# Mutations in a nanobody designed against a polymerase nucleotidyl transferase domain-containing protein

The target was a polymerase nucleotidyl transferase domain-containing protein, or possibly one domain of it.

Target sequence: MNIIDKNLDRIRALCDKHKVTRLFVFGSVLTDSFKKTSDIDFLVDFEGVGLYEYADNYFSLKKSLEGLLKRDVDLLEEKAIKNPYLRQSIDSSKLMIYG

Starting nanobody, numbered sequentially: QVQLQESGGGLVQAGGSLRLSCAASGRTSGIYFMGWYRQAPGKEREFVATIGLLGSPDYADSVKGRFTISRDNAKNTVYLQMNSLKPEDTAVYYCAARTLDFRGIGSGEPERNTYWGQGTQVTVSS

Co-folded model of the target and the binder:
């Protein structure tokens, strides 16, 4: 069973707690090349997080996802992506799991 | 707020095949799995198959190896390919979708709902 499907209710609870408006997965988790040791790539959008609490909120979510999924997580903020080739790659394969 | 529409049922001889479809519409963003249940006359509704958002399937023992569930996320549609059909597969087949939503950001109170289609008849003649 895919580790995202197995944990989807808990992932969505973390999103709710951390003021996430949309969460996507992309990368190897969506492919046959995904392994037990693979990192999991998320694309995230937040709303209602103040400037001074933003870093704590972001790292709390990242750490919580890593603890839940028992592996490293890349948590990319949609607004922070400036590389157009990276954006195109993500947009072509991403799957929304919360929003 | 989720509407489910089944299609593909019908009459088939034993050993034959059918493919069921279920299209979801409305507030589909909360769906975390979709699946198929069936109900034969005089019996309780029973589990047939489910599929997770990322395609993880699960099957009742009675249909393993004969039925295959799949999904098309772009169309919000799941399919049940039924092969090697037996008379005991005769039933009304219901599509189901289960949702997990929160009432608002940070609510802490998840809301779980199950939505059902109207059902499609599958009849397998001996």
């Amino acid at each position: 069973m895919n580790i995202i499907d197995k944990n989807l209710d808990r992932i969505r609870a973390l999103c709710d707690k951390h003021k996430v408006t949309r969460l996507f997965v992309f990368g190897s988790v969506l492919t046959d090349s995904f392994k037990k040791t693979s990192d999991i790539d998320f694309l995230v959008d937040f709303e209602g997080v103040g400037l001074y609490e933003y870093a704590d909120n972001y790292f709390s979510l990242k750490k919580s996802l890593e603890g839940l999924l028992k592996r490293d997580v890349d948590l990319l903020e949609e607004k922070a992506i400036k590389n157009p080739y990276l954006r195109q790659s993500i947009d072509s394969s991403k799957l929304m799991i919360y929003g | 707020q989720v509407q489910l529409q089944e299609s593909g049922g019908g009459l088939v001889q034993a050993g034959g095949s059918l493919r069921l479809s279920c299209a979801a519409s409305g507030r589909t963003s909360g769906i975390y799995f979709m699946g198929w249940y069936r109900q034969a006359p005089g019996k309780e509704r029973e589990f047939v198959a489910t599929i997770g958002l990322l395609g993880s399937p699960d099957y009742a023992d009675s249909v393993k190896g004969r039925f295959t569930i799949s999904r098309d996320n772009a169309k919000n549609t799941v399919y049940l390919q039924m092969n090697s059909l037996k008379p005991e597969d005769t039933a009304v087949y219901y599509c189901a979708a289960r949702t997990l939503d929160f009432r608002g950001i940070g609510s802490g109170e998840p809301e779980r709902n199950t939505y059902w289609g109207q059902g499609t008849q599958v009849t397998v003649s001996s």

All structures and mutational effects were computed, and none was measured experimentally.

## G106->S

G106->S, in the nanobody's CDR3, weakened predicted binding. The backbone of G106 had hydrogen-bonded to target D16, whereas the mutant could not be placed reliably. Serine may have restricted a loop conformation open to glycine.

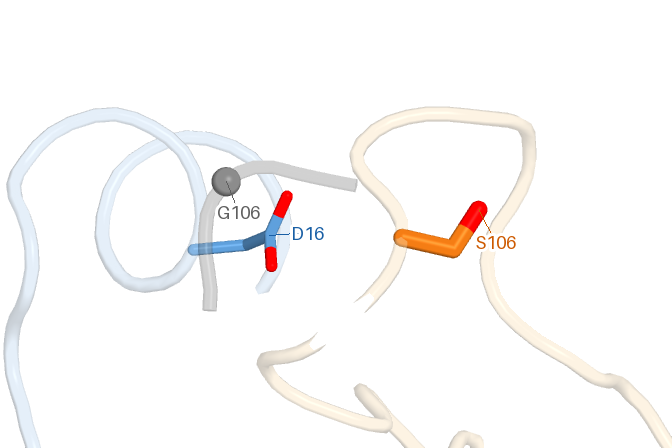
G106->S overlaid on the earlier pose near target D16, with the old side chain gray, the new one orange and target residues blue. Only one of the repeated predictions is pictured each time, with dashes for its possible hydrogen bonds; some don't hold up in repeat predictions, and the text doesn't count them.

## L100->V

Predicted binding was weaker with L100->V in CDR3. Leucine had packed against target D9 and R12. The mutant's binding mode was uncertain, but the shorter, beta-branched valine may have been unable to reach this helix.

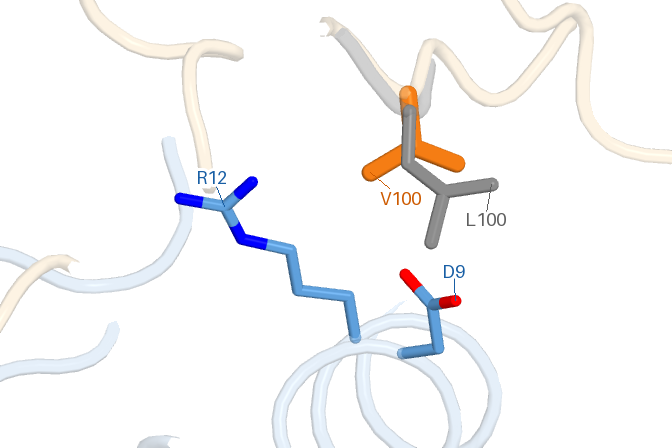
L100->V with target D9 and R12.

## L54->G

The CDR2 mutation L54->G gave weaker predicted binding. L54 had rested against target N2, I4, L30 and L95, with its backbone hydrogen-bonded to D5. No dependable pose emerged for the mutant, although removing the side chain probably left this largely hydrophobic patch uncovered.

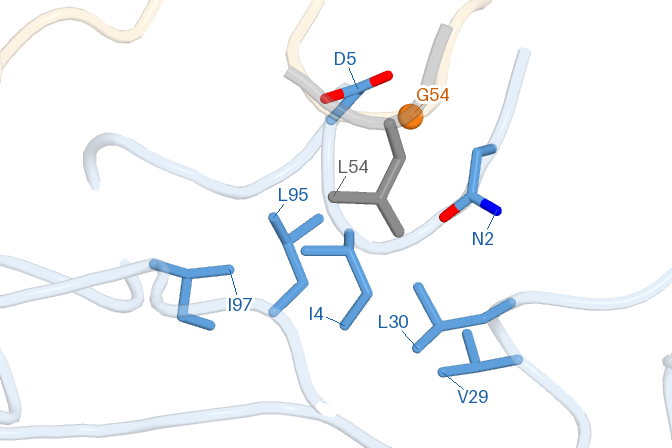
L54->G overlaid on the earlier pose, with target N2, I4, D5, L30 and L95.

## F102->Y

F102->Y, in CDR3, strengthened predicted binding and was incorporated into the parent sequence. Both rings packed against target R12, A13 and D16. A hydroxyl might suit these charged surroundings, but the unchanged contacts did not explain the gain.

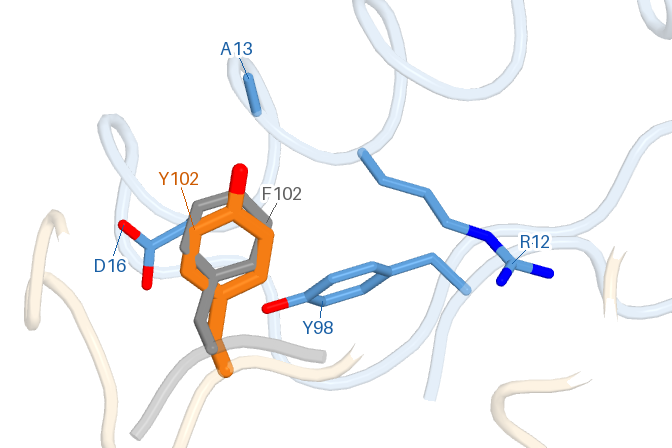
F102->Y with target R12, A13, D16 and Y98.

## Y32->N/Y102->R

The Y32->N/Y102->R mutant was predicted to bind far more weakly than the parent sequence. Y32 in CDR1 had contacted target L8, and Y102 had covered target R12, A13 and D16; the mutant's contacts could not be established. Lost aromatic packing or repulsion between R102 and target R12 could have contributed, but the mutations were not separated.

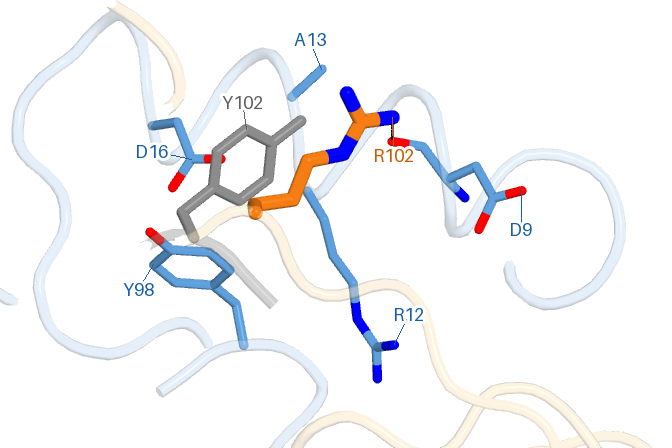
Y102->R with target D9, R12, A13 and D16.

## G55->R/S107->R

Combining G55->R in CDR2 with S107->R in CDR3 made predicted binding much weaker. The original backbones had hydrogen-bonded to target D5 and D16, respectively, while the mutant lacked a credible pose. Although arginine complements aspartate in charge, its bulk may have disrupted either close approach.

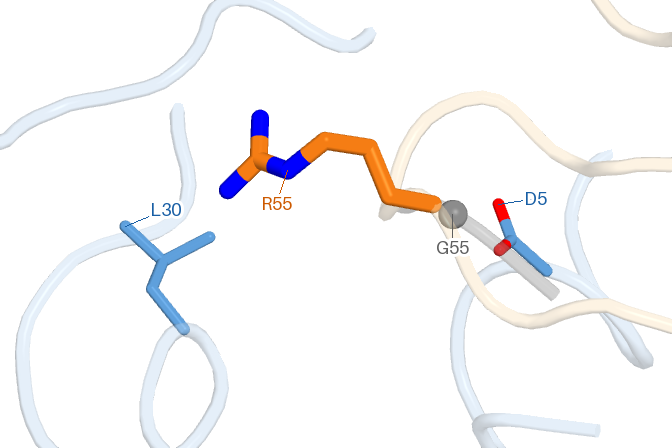
G55->R with target D5 and L30.

## P110->G

With P110->G in CDR3, predicted binding became weaker. Neither residue touched the target consistently, so the contacts offered no explanation. Exchanging rigid proline for flexible glycine may have acted indirectly through the loop.

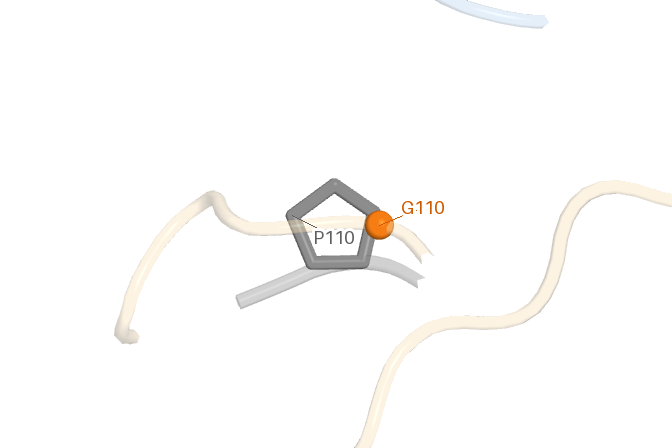
P110->G, with no target residue near enough to be drawn.

## F33->K/Y102->F

Weaker binding was predicted for F33->K/Y102->F. In CDR1, F33 had grazed target D5, and lysine formed no lasting contact despite its complementary charge. F102 retained the packing against target R12, A13 and D16. Reversing the earlier favorable mutation probably contributed, leaving the effect of K33 unclear.

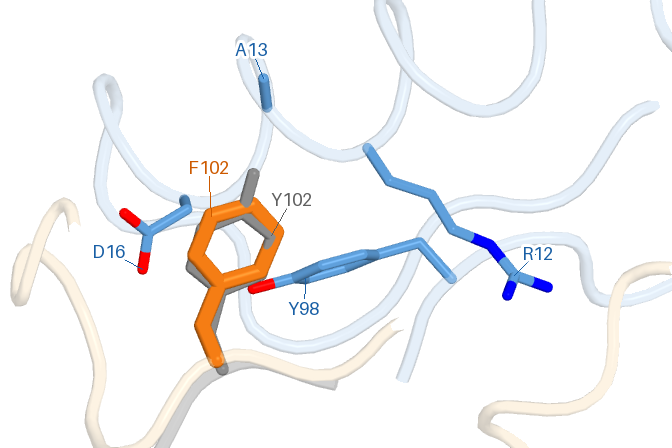
Y102->F with target R12, A13, D16 and Y98.

## G104->R

G104->R, in CDR3, weakened predicted binding. Glycine and arginine alike made only marginal contact with target D16, and no salt bridge appeared. The contacts did not account for the loss, which may have reflected a need for glycine's backbone freedom.

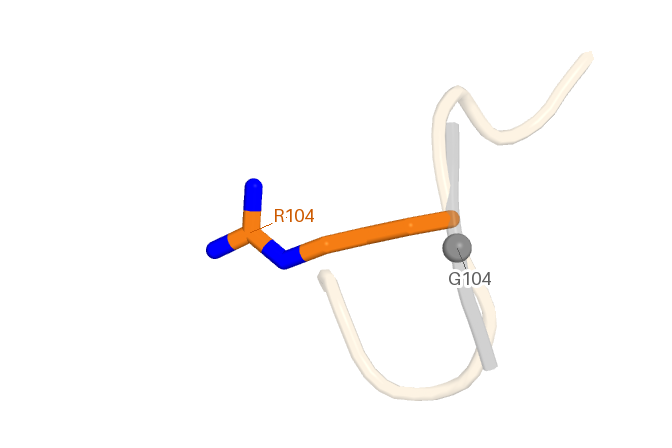
G104->R, with no target residue within drawing range.

## G55->Y

Predicted binding was far weaker after G55->Y in CDR2. The glycine backbone had hydrogen-bonded to target D5, but the mutant could not be positioned with confidence. As with the mutant containing R55, the result suggested that this site tolerated a large side chain poorly.

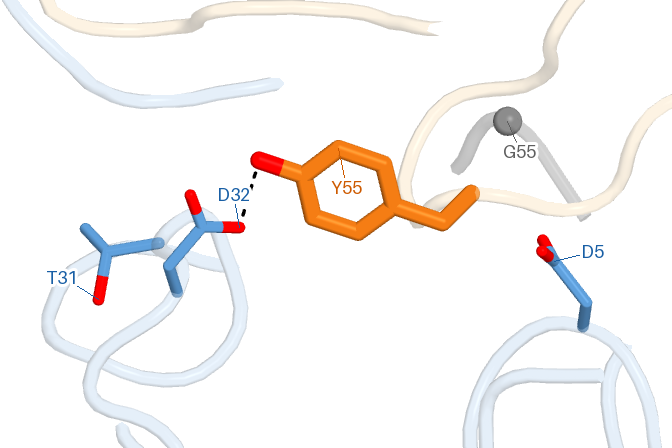
G55->Y with target D5, T31 and D32.

## Y32->S/P110->G

Y32->S/P110->G gave stronger predicted binding, and both mutations joined Y102 in the parent sequence. Where Y32 had packed against target L8, serine only brushed L8 and R12; position 110 still had no persistent contact. Because P110->G alone had been unfavorable, the gain probably came from S32, at least alongside G110. A smaller CDR1 residue may have let neighboring loops settle against the target.

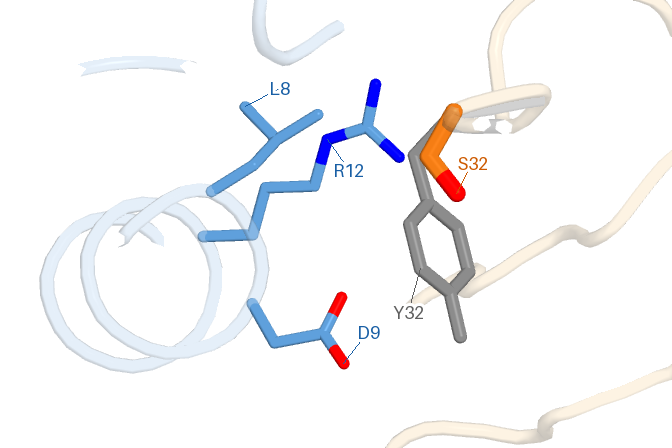
Y32->S with target L8, D9 and R12.

## Y102->F

In the S32/G110 background, Y102->F strengthened predicted binding and was carried forward. Phenylalanine kept the packing against target R12, A13 and D16 and additionally reached target Y98, a plausible source of the gain. Since tyrosine had been favored in the starting background, the preferred ring apparently depended on the surrounding loops.

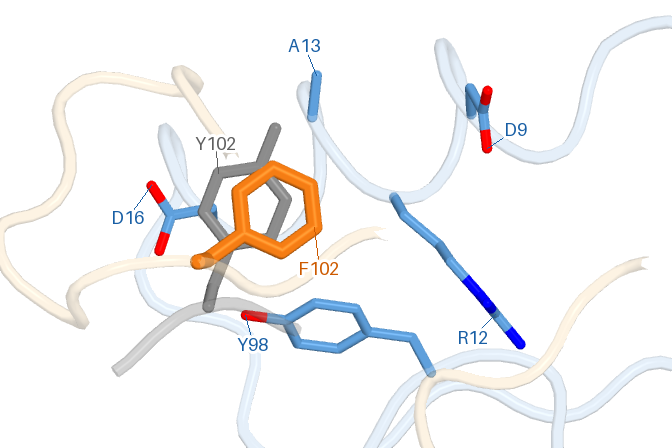
Y102->F with target D9, R12, A13, D16 and Y98.

## S29->Q

The CDR1 mutation S29->Q left predicted binding essentially unchanged. Serine had hydrogen-bonded to the backbone of target G99, whereas glutamine packed against that terminal residue. The interactions appeared roughly interchangeable, and the parent sequence kept S29.

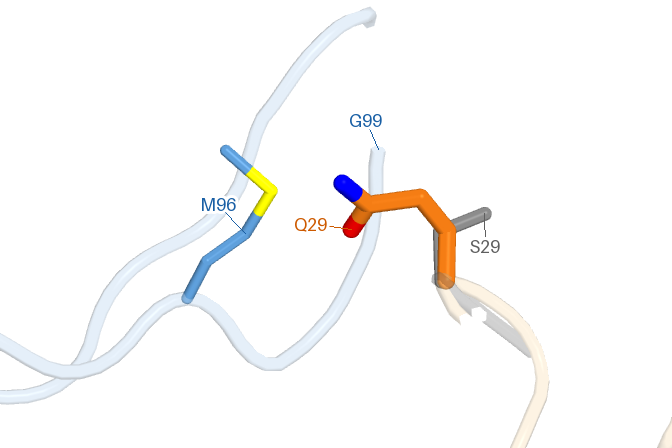
S29->Q with target M96 and G99.

## L53->F

L53->F, in CDR2, led to weaker predicted binding. Phenylalanine preserved the backbone hydrogen bond to target D5 and the packing against L8 and I97, and also reached target L95. Elsewhere, nanobody S32 gained a hydrogen bond to target D9, while framework N73 lost its contact with target L95. The larger ring may have shifted the fit at a cost that outweighed the added contacts.

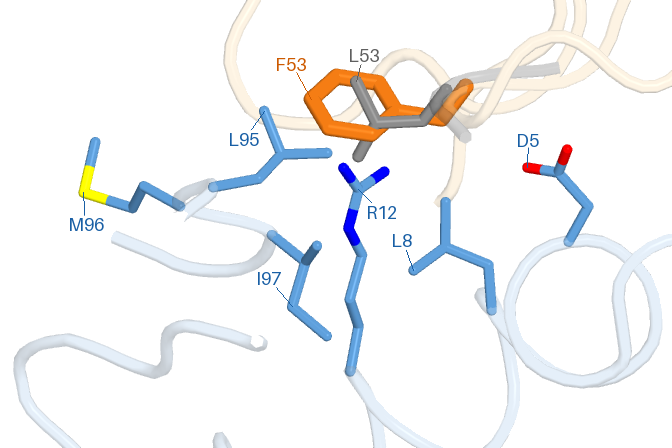
L53->F with target D5, L8, L95 and I97.

## G108->T

Much weaker binding was predicted for G108->T in CDR3. The glycine backbone had hydrogen-bonded to target D16, whereas threonine made no stable contact, and nanobody F102 lost its packing against target Y98. A beta-branched residue probably distorted the loop beyond the mutated site.

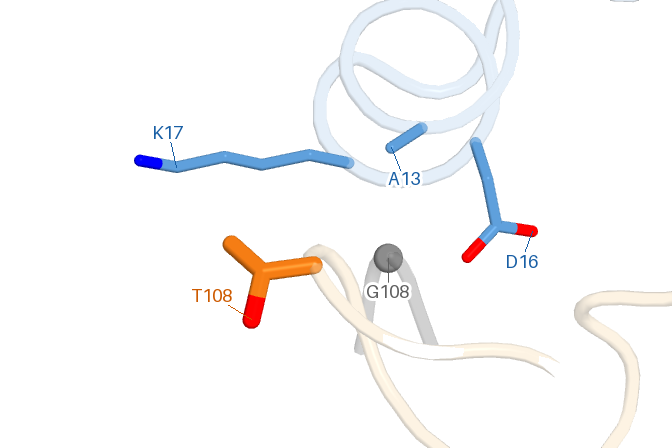
G108->T with target A13, D16 and K17.

## G106->T/R112->D

The paired CDR3 mutations G106->T/R112->D greatly weakened predicted binding. In the parent sequence, G106 had only skimmed target D16 and K17, while R112 had formed a salt bridge with target D9. Neither replacement maintained a contact, and nanobody G108 lost its backbone hydrogen bond to target D16. Charge repulsion and loop distortion were both plausible but could not be distinguished.

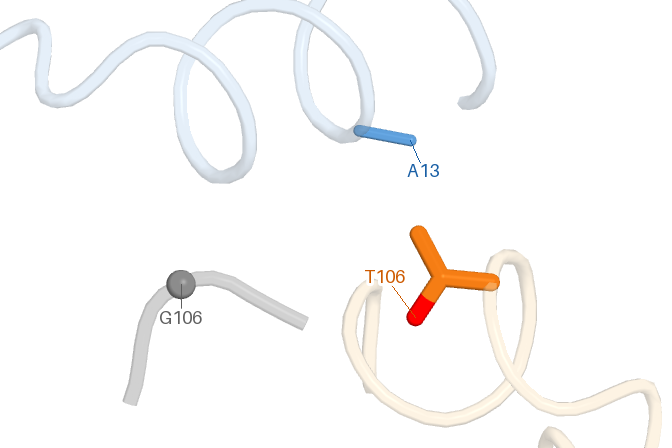
G106->T near target A13, with the earlier nanobody overlaid on the new pose.

## Final design and interface preferences

The best design carried Y32->S/P110->G, with position 102 restored to phenylalanine. Its predicted binding was far stronger than that of the starting nanobody, and its interface was modelled with moderate confidence.

Final sequence: QVQLQESGGGLVQAGGSLRLSCAASGRTSGISFMGWYRQAPGKEREFVATIGLLGSPDYADSVKGRFTISRDNAKNTVYLQMNSLKPEDTAVYYCAARTLDFRGIGSGEGERNTYWGQGTQVTVSS

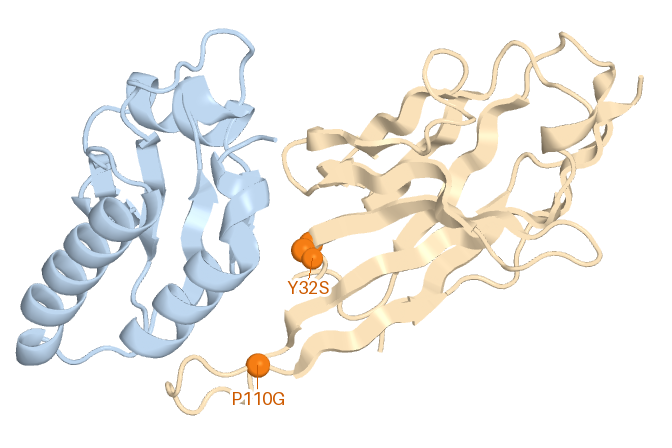
The final complex, with the target pale blue, the nanobody pale orange and side chains that differ from the start as orange spheres.

The predictions favored leucines at nanobody positions 53 and 54, covering the hydrophobic patch formed by target I4, L8, L30, L95 and I97. Along the adjoining helix, they favored L100 against target D9 and an aromatic ring at 102 over target R12, A13 and D16, with phenylalanine preferred in the final background. Nanobody R112 supplied a positive partner for target D9. A small serine at 32 was favored together with G110, and position 29 accepted serine or glutamine.

Much of the polar recognition came from the nanobody backbone: residues 53 to 56 engaged target D5, G30 and I31 engaged target R12, and S107 and G108 engaged target D16. The predictions favored keeping the glycines at 55, 104, 106 and 108, in or beside these segments. They disfavored adding bulk there, even arginine near an aspartate, as well as shortening L54 or L100, enlarging L53, and combinations that removed the ring at 102 or reversed the charge at 112.